Recognizing a charged helical surface with an antibody Fv

A helical surface that mixes lysine, arginine and glutamate with a few hydrocarbon side chains poses a chemical problem: its charged groups are well solvated, and a binder must repay the cost of displacing their water. Such a site occurs on the target, a DUF1040 family protein from Herbaspirillum sp. SJZ107. All structures here are predicted, and every binding outcome is computed from them rather than measured.

Target sequence: MPTMRDPARIDEVLKLLREVWTLEPDLRLGQLIYNAARISEPGLSDVFSIEDSSLYKGLARYLEQIQVDRSLKPTNE

Starting Fv: VH: EVQLQQSGAELVRPGASVKLSCTASGFTLTNYEMHWVKQRPEQGLEWIGRIKAANGDTRYAPKFQDKATITADTSSNTAYLQLSSLTSEDTAVYYCTRTLSKSVDVMAYWGQGTTLTVSS VL: DIQMTQTTSSLSASLGDRVTISCRASQDIDISVNWYQQKPDGTVKLLIYYADFVRSGVPSRFSGSGSGTDYSLTISNLEQEDIATYFCQQNDGSSSTFGGGTKVEIK

Structure prediction before any mutation:
Amino acid sequence: MPTMRDPARIDEVLKLLREVWTLEPDLRLGQLIYNAARISEPGLSDVFSIEDSSLYKGLARYLEQIQVDRSLKPTNE
Amino acid sequence: EVQLQQSGAELVRPGASVKLSCTASGFTLTNYEMHWVKQRPEQGLEWIGRIKAANGDTRYAPKFQDKATITADTSSNTAYLQLSSLTSEDTAVYYCTRTLSKSVDVMAYWGQGTTLTVSS
Amino acid sequence: DIQMTQTTSSLSASLGDRVTISCRASQDIDISVNWYQQKPDGTVKLLIYYADFVRSGVPSRFSGSGSGTDYSLTISNLEQEDIATYFCQQNDGSSSTFGGGTKVEIK
């Protein structure tokens, strides 16, 4: 029996998307989603096919990479 | 740098209560979820529960629902684990952990652990 | 609740060996598998999250793989500092379950 997608995932994905986008506010939403999708699935030909769990995974990695990048930069004045 | 400094070892008698602490530095506790994990000798890791420090919202594993109370004090940047009605089964090392982010619930940072010994 | 099973509780290997540690979930959980290293002094570190993302700063000899119910952690070239106990974990946001652990020792 096919299972319907869990609606509770919506809030989880949106919370993470908001967190990442807040750190990268100059990106258009489509760029952000594409970047996260490619992190999780580097060979992806288009975003239409990505599962929400894979996109979430890509967003989490994206956030970690931003955190690492910012922790390596010296704090100025 | 992110650090979690846990309180020192405790030796307590059966029937007592104990409150273990976990003080955060390098980040503001309010922005994260904090988890507690138990490890008995020769047993694996057991999740106790977590707190969202911003609003005090807690969740516990069923096994710990009547044993553990997790709190946070945002003014001291410290999370707490209180264990009640102690027995020898509570003898363990207790870890506090912080999530990767407020949205990503992965235990990315761990305290050094606090050894609790419950002995007559 | 989801149960995580590491059937090998202890294994011995030589320096330089390729070591693979297995973990099985009681249900298909798509992305919620993490791996932790606990050193003999009790220090715990996150190595891998979401099955195959190696955390920044973790040596490249560590990798994760798997899908469905079967997951694994691989150390491609065992070093002395890799003597530790390795735990898998499932975390679905509402509860968290660890495997029993696999202790890696040097022959």

The prefixes H: and L: mark the binder's heavy and light chains, each numbered sequentially; unprefixed residues belong to the target. Initially, CDR-H3 meets Lys15, Leu16 and Glu19, while CDR-L2 and L:Tyr49 lie along Lys57, Ala60, Arg61 and Glu64. Each mutant is compared with the parent sequence, the best design up to that point.

One would expect the mutant combining L:I31G and L:Y50F to bind more tightly than the starting design. L:Phe50 rests against Lys57 and Ala60 as tyrosine did, so the hydroxyl seems dispensable. L:Ile31 had no steady contact; glycine grazes Lys57, and the neighbouring L:Asp30 gains a backbone hydrogen bond to that lysine, perhaps through added loop flexibility. Both substitutions enter the parent sequence, their contributions unresolved.

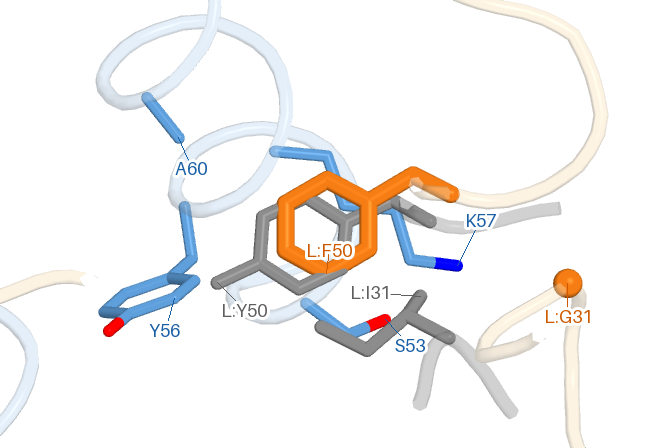
L:Y50F and L:I31G near Tyr56, Lys57 and Ala60, with old side chains gray, new ones orange and target residues blue. These views use one predicted model apiece and draw its polar contacts as dashes; the text follows the consensus of the predictions, so the two can differ.

H:D105E with L:V54F lowers predicted binding sharply, and the pair is discarded. H:Asp105 has no steady target contact, while L:Val54 bonds to Arg61 through its backbone. A bulky ring might displace that backbone, but the mutant cannot be placed reliably enough to tell.

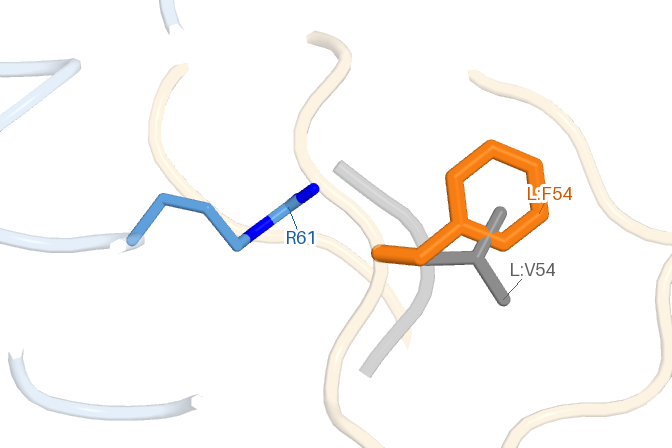
L:V54F beside Arg61.

Our model suggests that H:L100F enhances recognition, and it joins the parent sequence. Like leucine, this CDR-H3 phenylalanine lies against Glu64, and its broad face may cover the glutamate's methylene groups better. L:Ser56 also settles against Glu64, although H:Ser101 loses contact with Leu63 and L:Tyr49 loses a hydrogen bond to Arg61.

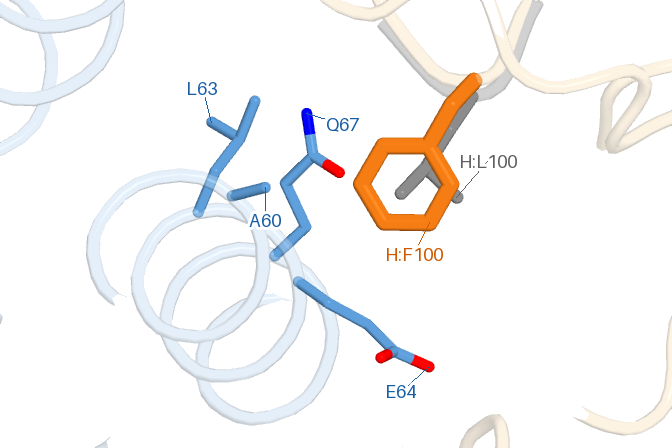
H:L100F among Ala60, Leu63, Glu64 and Gln67.

Under H:S101N with L:Y49L, predicted binding is severely impaired, and neither is kept. H:Ser101 hydrogen-bonds to Glu19, while the framework residue L:Tyr49 lies across Arg61 and Glu64 and bonds to the latter. Leucine lacks both ring and hydroxyl, and asparagine alters the reach of the donor. With no dependable model of the complex, either could be responsible.

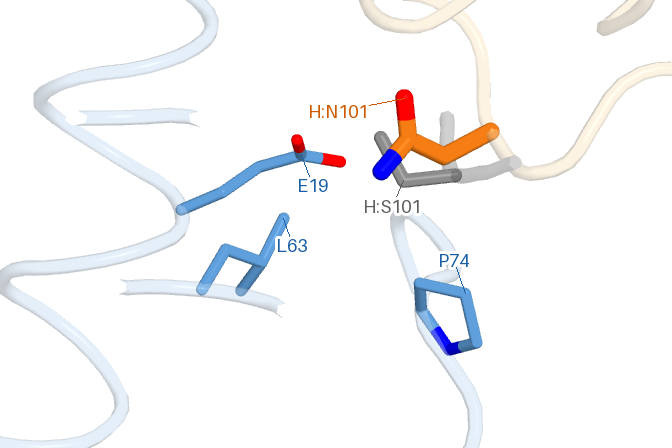
H:S101N near Glu19, Leu63 and Pro74.

H:E33Y is expected to leave binding about as it is. Neither side chain at this CDR-H1 position touches the target steadily, which probably explains the indifference. H:Lys102 loses its packing against Glu19, and the parent sequence stands.

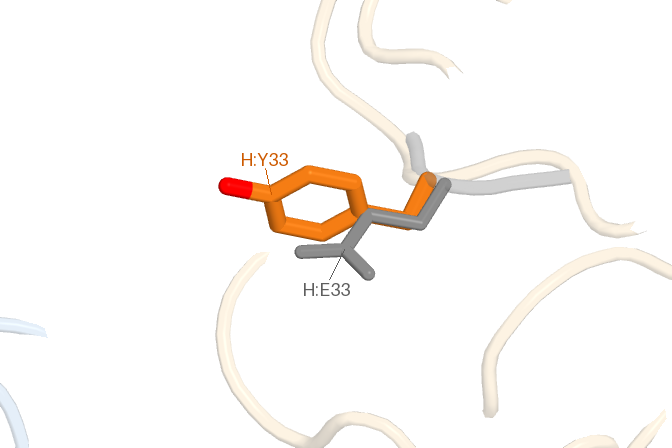
H:E33Y, with no target residue close enough to draw.

A mutant carrying H:S103D and L:S56I should bind far more weakly and is set aside. H:Ser103 nestles against Lys15 and Leu16, hydrogen-bonding to the Lys15 backbone and to Glu19, while its own backbone bonds to Glu19 and Tyr56. Aspartate merely brushes Tyr56, the Fv shifts, and H:Lys102 loses its hold on Lys15 and Glu19. L:Ile56 retains the serine's Glu64 contacts and adds Val68, so suspicion falls on placing a carboxylate beside Glu19.

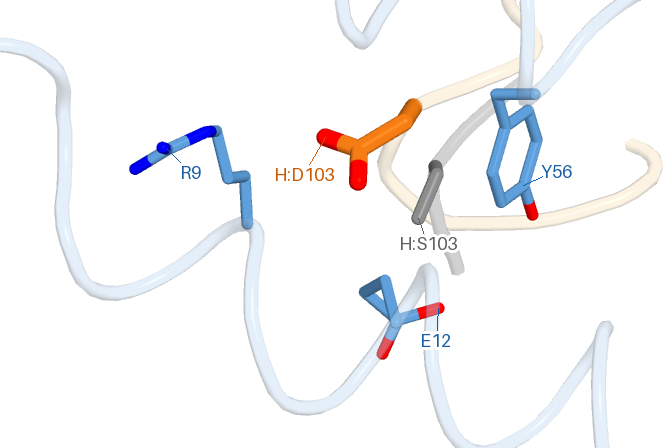
H:S103D near Arg9, Glu12 and Tyr56, with the old binder laid onto the new pose.

Together, H:S103I and L:S32N greatly lower computed binding and are rejected. No credible pose emerges. L:Ser32 in CDR-L1 only skims Lys57, so the likelier cause is isoleucine, which adds branched bulk and removes the hydroxyl serving Lys15 and Glu19.

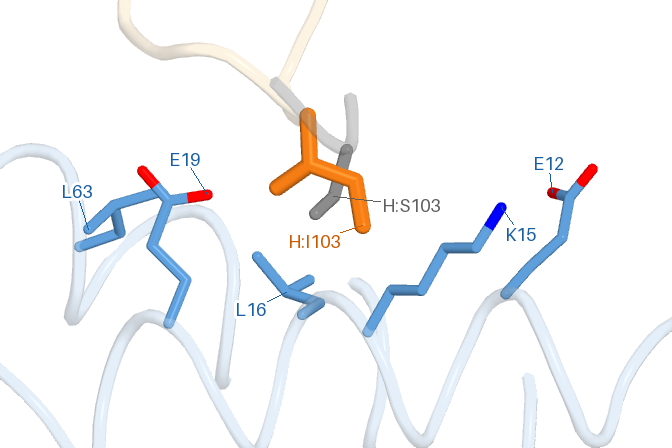
H:S103I near Lys15, Leu16 and Glu19.

The model suggests that L:F53Q with L:R55E strongly hinders recognition, and the parent sequence is retained. L:Phe53 lies against Lys57 and Arg61, whose long side chains suit an aromatic face. Glutamine gives up that face, while glutamate reverses a charge at the fringe of Arg61 and Glu64. Either might matter, and the mutant's placement is uncertain.

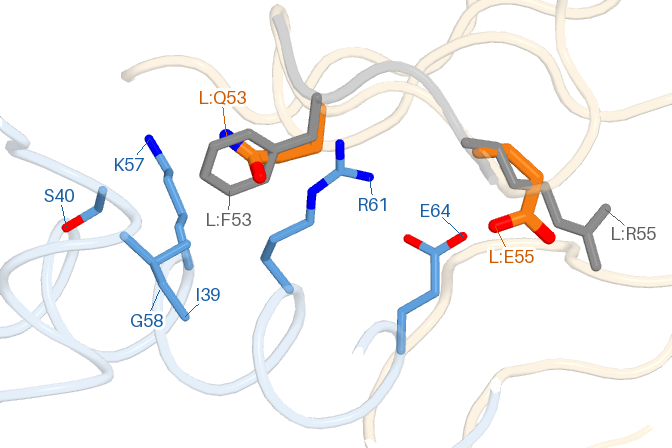
L:F53Q and L:R55E near Lys57, Arg61 and Glu64, laid onto the earlier design's pose.

Predicted binding under L:F50M is impaired, so phenylalanine stays. Methionine covers the same Tyr56, Lys57 and Ala60 and adds a backbone hydrogen bond to Lys57. L:Asp52 gains a salt bridge to Lys57, and L:Tyr49 a bond to Arg61. However, H:Lys102 and L:Asp30 lose backbone bonds to Lys15 and Lys57, respectively, and L:Ser56 packs less against Glu64. A rigid ring may hold the surrounding loops better than a flexible thioether.

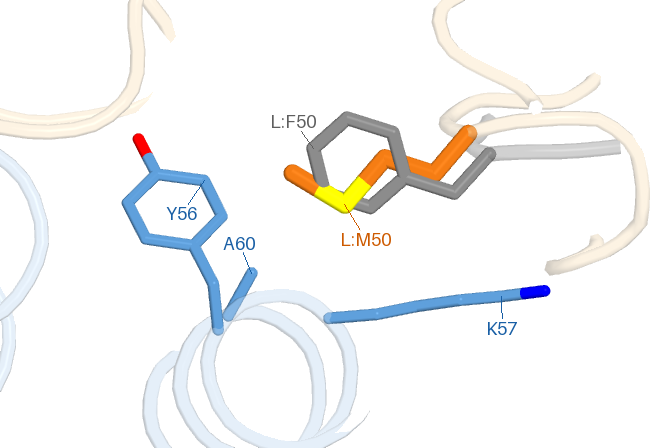
L:F50M against Tyr56, Lys57 and Ala60.

H:S103D with L:G31Q is expected to weaken binding greatly and is not adopted. The model finds no convincing complex. Glutamine could crowd the spot where L:Gly31 grazes Lys57, but a second loss with H:Asp103, under a different companion substitution, supports repulsion by Glu19.

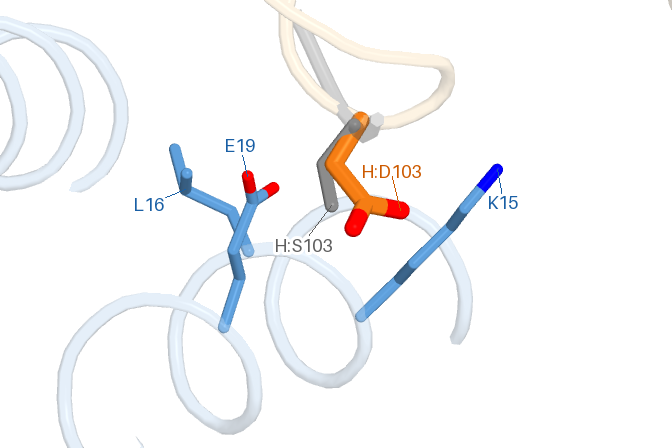
H:S103D near Lys15, Leu16 and Glu19, laid onto the earlier design's pose.

One would expect H:T30K with L:S32D to give tighter binding, and both pass into the parent sequence. Neither threonine nor lysine at this CDR-H1 position contacts the target steadily, and L:Asp32 only skims Lys57, as serine did. Attraction between aspartate and Lys57 is plausible, but the contacts do not account for the gain.

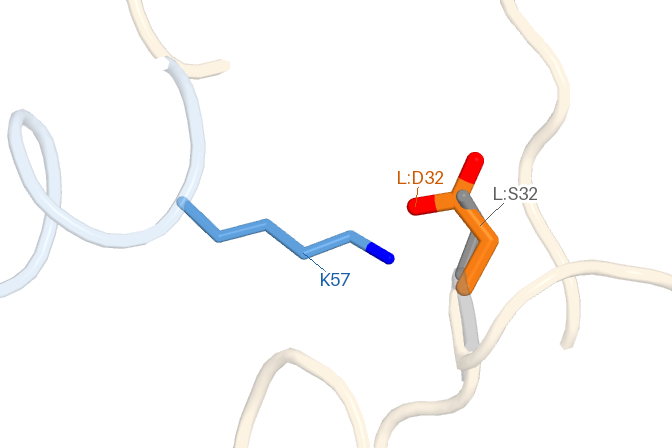
L:S32D beside Lys57.

Here L:G31S with L:F53T lowers predicted binding steeply, and both are dropped. L:Phe53 by now spans Ser40, Lys57 and Arg61, whereas threonine hardly reaches the latter two. L:Ser31 loses glycine's light touch on Lys57, L:Asp30 its bond to Ser53, and H:Ser103 its bond to Tyr56. H:Val104 trades Ala60 for Tyr56, while H:Phe100 and L:Tyr49 pick up Ala60. This rearrangement apparently cannot replace what is lost.

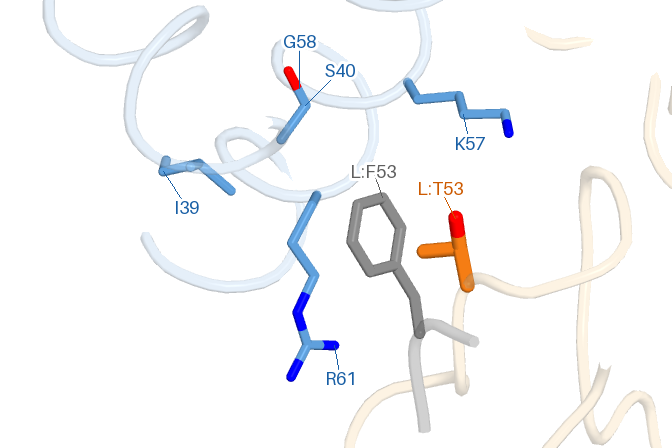
L:F53T near Ser40, Lys57 and Arg61.

Our model suggests that H:K52N with H:N55E hinders recognition, leaving the parent sequence in place. Neither CDR-H2 position touches the target steadily before or after, yet H:Lys102 loses its backbone bond to Lys15. The added negative charge may act indirectly; the contacts offer no clear explanation.

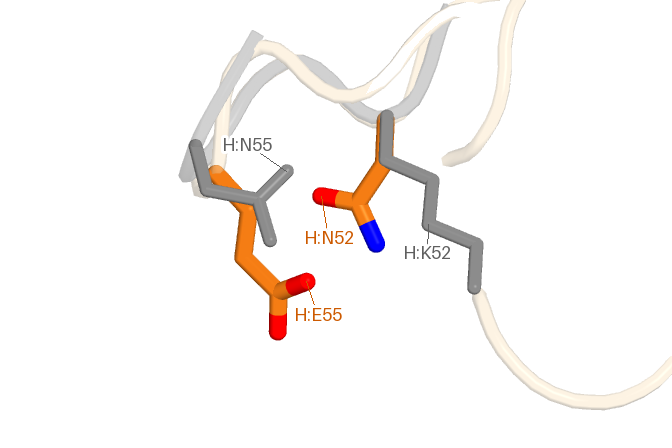
H:K52N and H:N55E, with the old binder laid onto the new pose and no target residue close enough to draw.

With H:S103G and L:S56G, computed binding is badly impaired, and the mutant is rejected. It has no trustworthy pose. Glycine strips away the H:Ser103 hydroxyl and the L:Ser56 side chain that rests on Glu64, and may loosen both loops. Smallness alone does not appear sufficient.

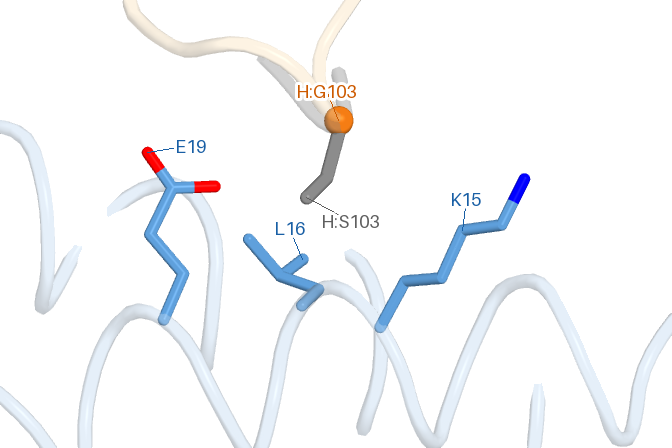
H:S103G near Lys15, Leu16 and Glu19.

L:Y49D with L:F53L is expected to weaken binding drastically and is not carried forward. L:Tyr49 both packs against and hydrogen-bonds to Arg61 and Glu64; aspartate is shorter and could repel the glutamate. Leucine keeps the hydrophobicity of L:Phe53 without its flat face. The complex is too uncertain to separate these effects.

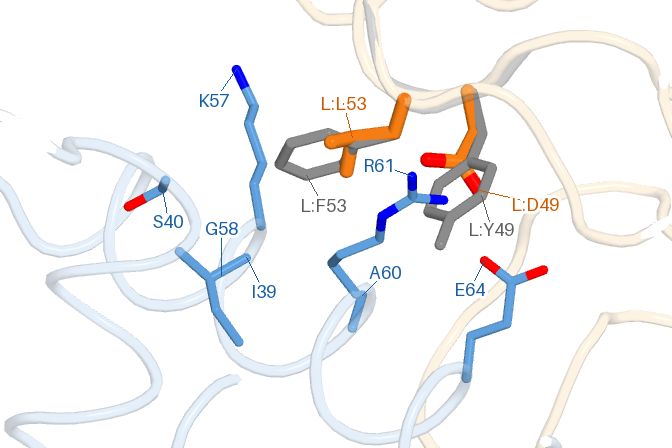
L:F53L and L:Y49D near Lys57, Arg61 and Glu64, laid onto the earlier design's pose.

The best design overall carries H:T30K, H:L100F, L:I31G, L:S32D and L:Y50F. It is predicted to bind far better than the starting Fv, with moderate confidence in the modelled interface.

Final Fv: VH: EVQLQQSGAELVRPGASVKLSCTASGFTLKNYEMHWVKQRPEQGLEWIGRIKAANGDTRYAPKFQDKATITADTSSNTAYLQLSSLTSEDTAVYYCTRTFSKSVDVMAYWGQGTTLTVSS VL: DIQMTQTTSSLSASLGDRVTISCRASQDIDGDVNWYQQKPDGTVKLLIYFADFVRSGVPSRFSGSGSGTDYSLTISNLEQEDIATYFCQQNDGSSSTFGGGTKVEIK

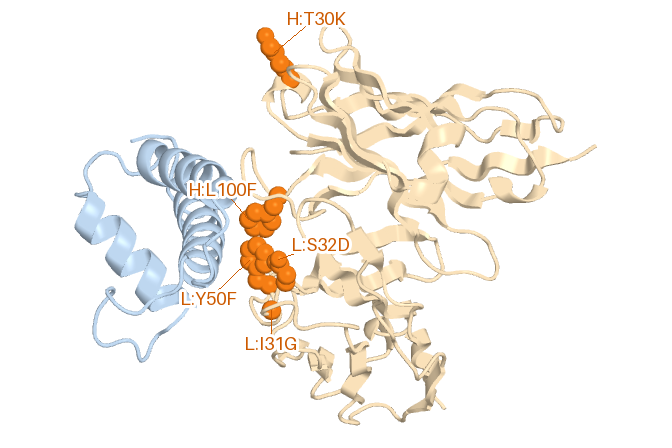
The final complex, with the target pale blue, the binder pale orange and side chains that differ from the start as orange spheres.

For this target, the predictions favor small hydroxyl donors at Glu19 and aromatic rings along the stretch from Lys57 to Glu64. In CDR-H3, H:Ser101 and H:Ser103 bond to Glu19, supported by the H:Lys102 backbone, while H:Val104 covers Leu16 and Ala60. The rings are L:Phe50 at Tyr56, Lys57 and Ala60, L:Phe53 at Lys57 and Arg61, H:Phe100 at Glu64, and L:Tyr49, which also hydrogen-bonds to Arg61 and Glu64. Backbone bonds from L:Asp30, L:Val54 and L:Ser56 complete the interface, and L:Gly31 and L:Asp32 appear well suited to the edge near Lys57.

The predictions disfavor acidic, bulky or absent side chains in place of H:Ser103, and nonaromatic replacements for L:Tyr49, L:Phe50 or L:Phe53. Among these positions, only L:Phe50 is replaced in isolation, so the other preferences remain inferences from paired substitutions.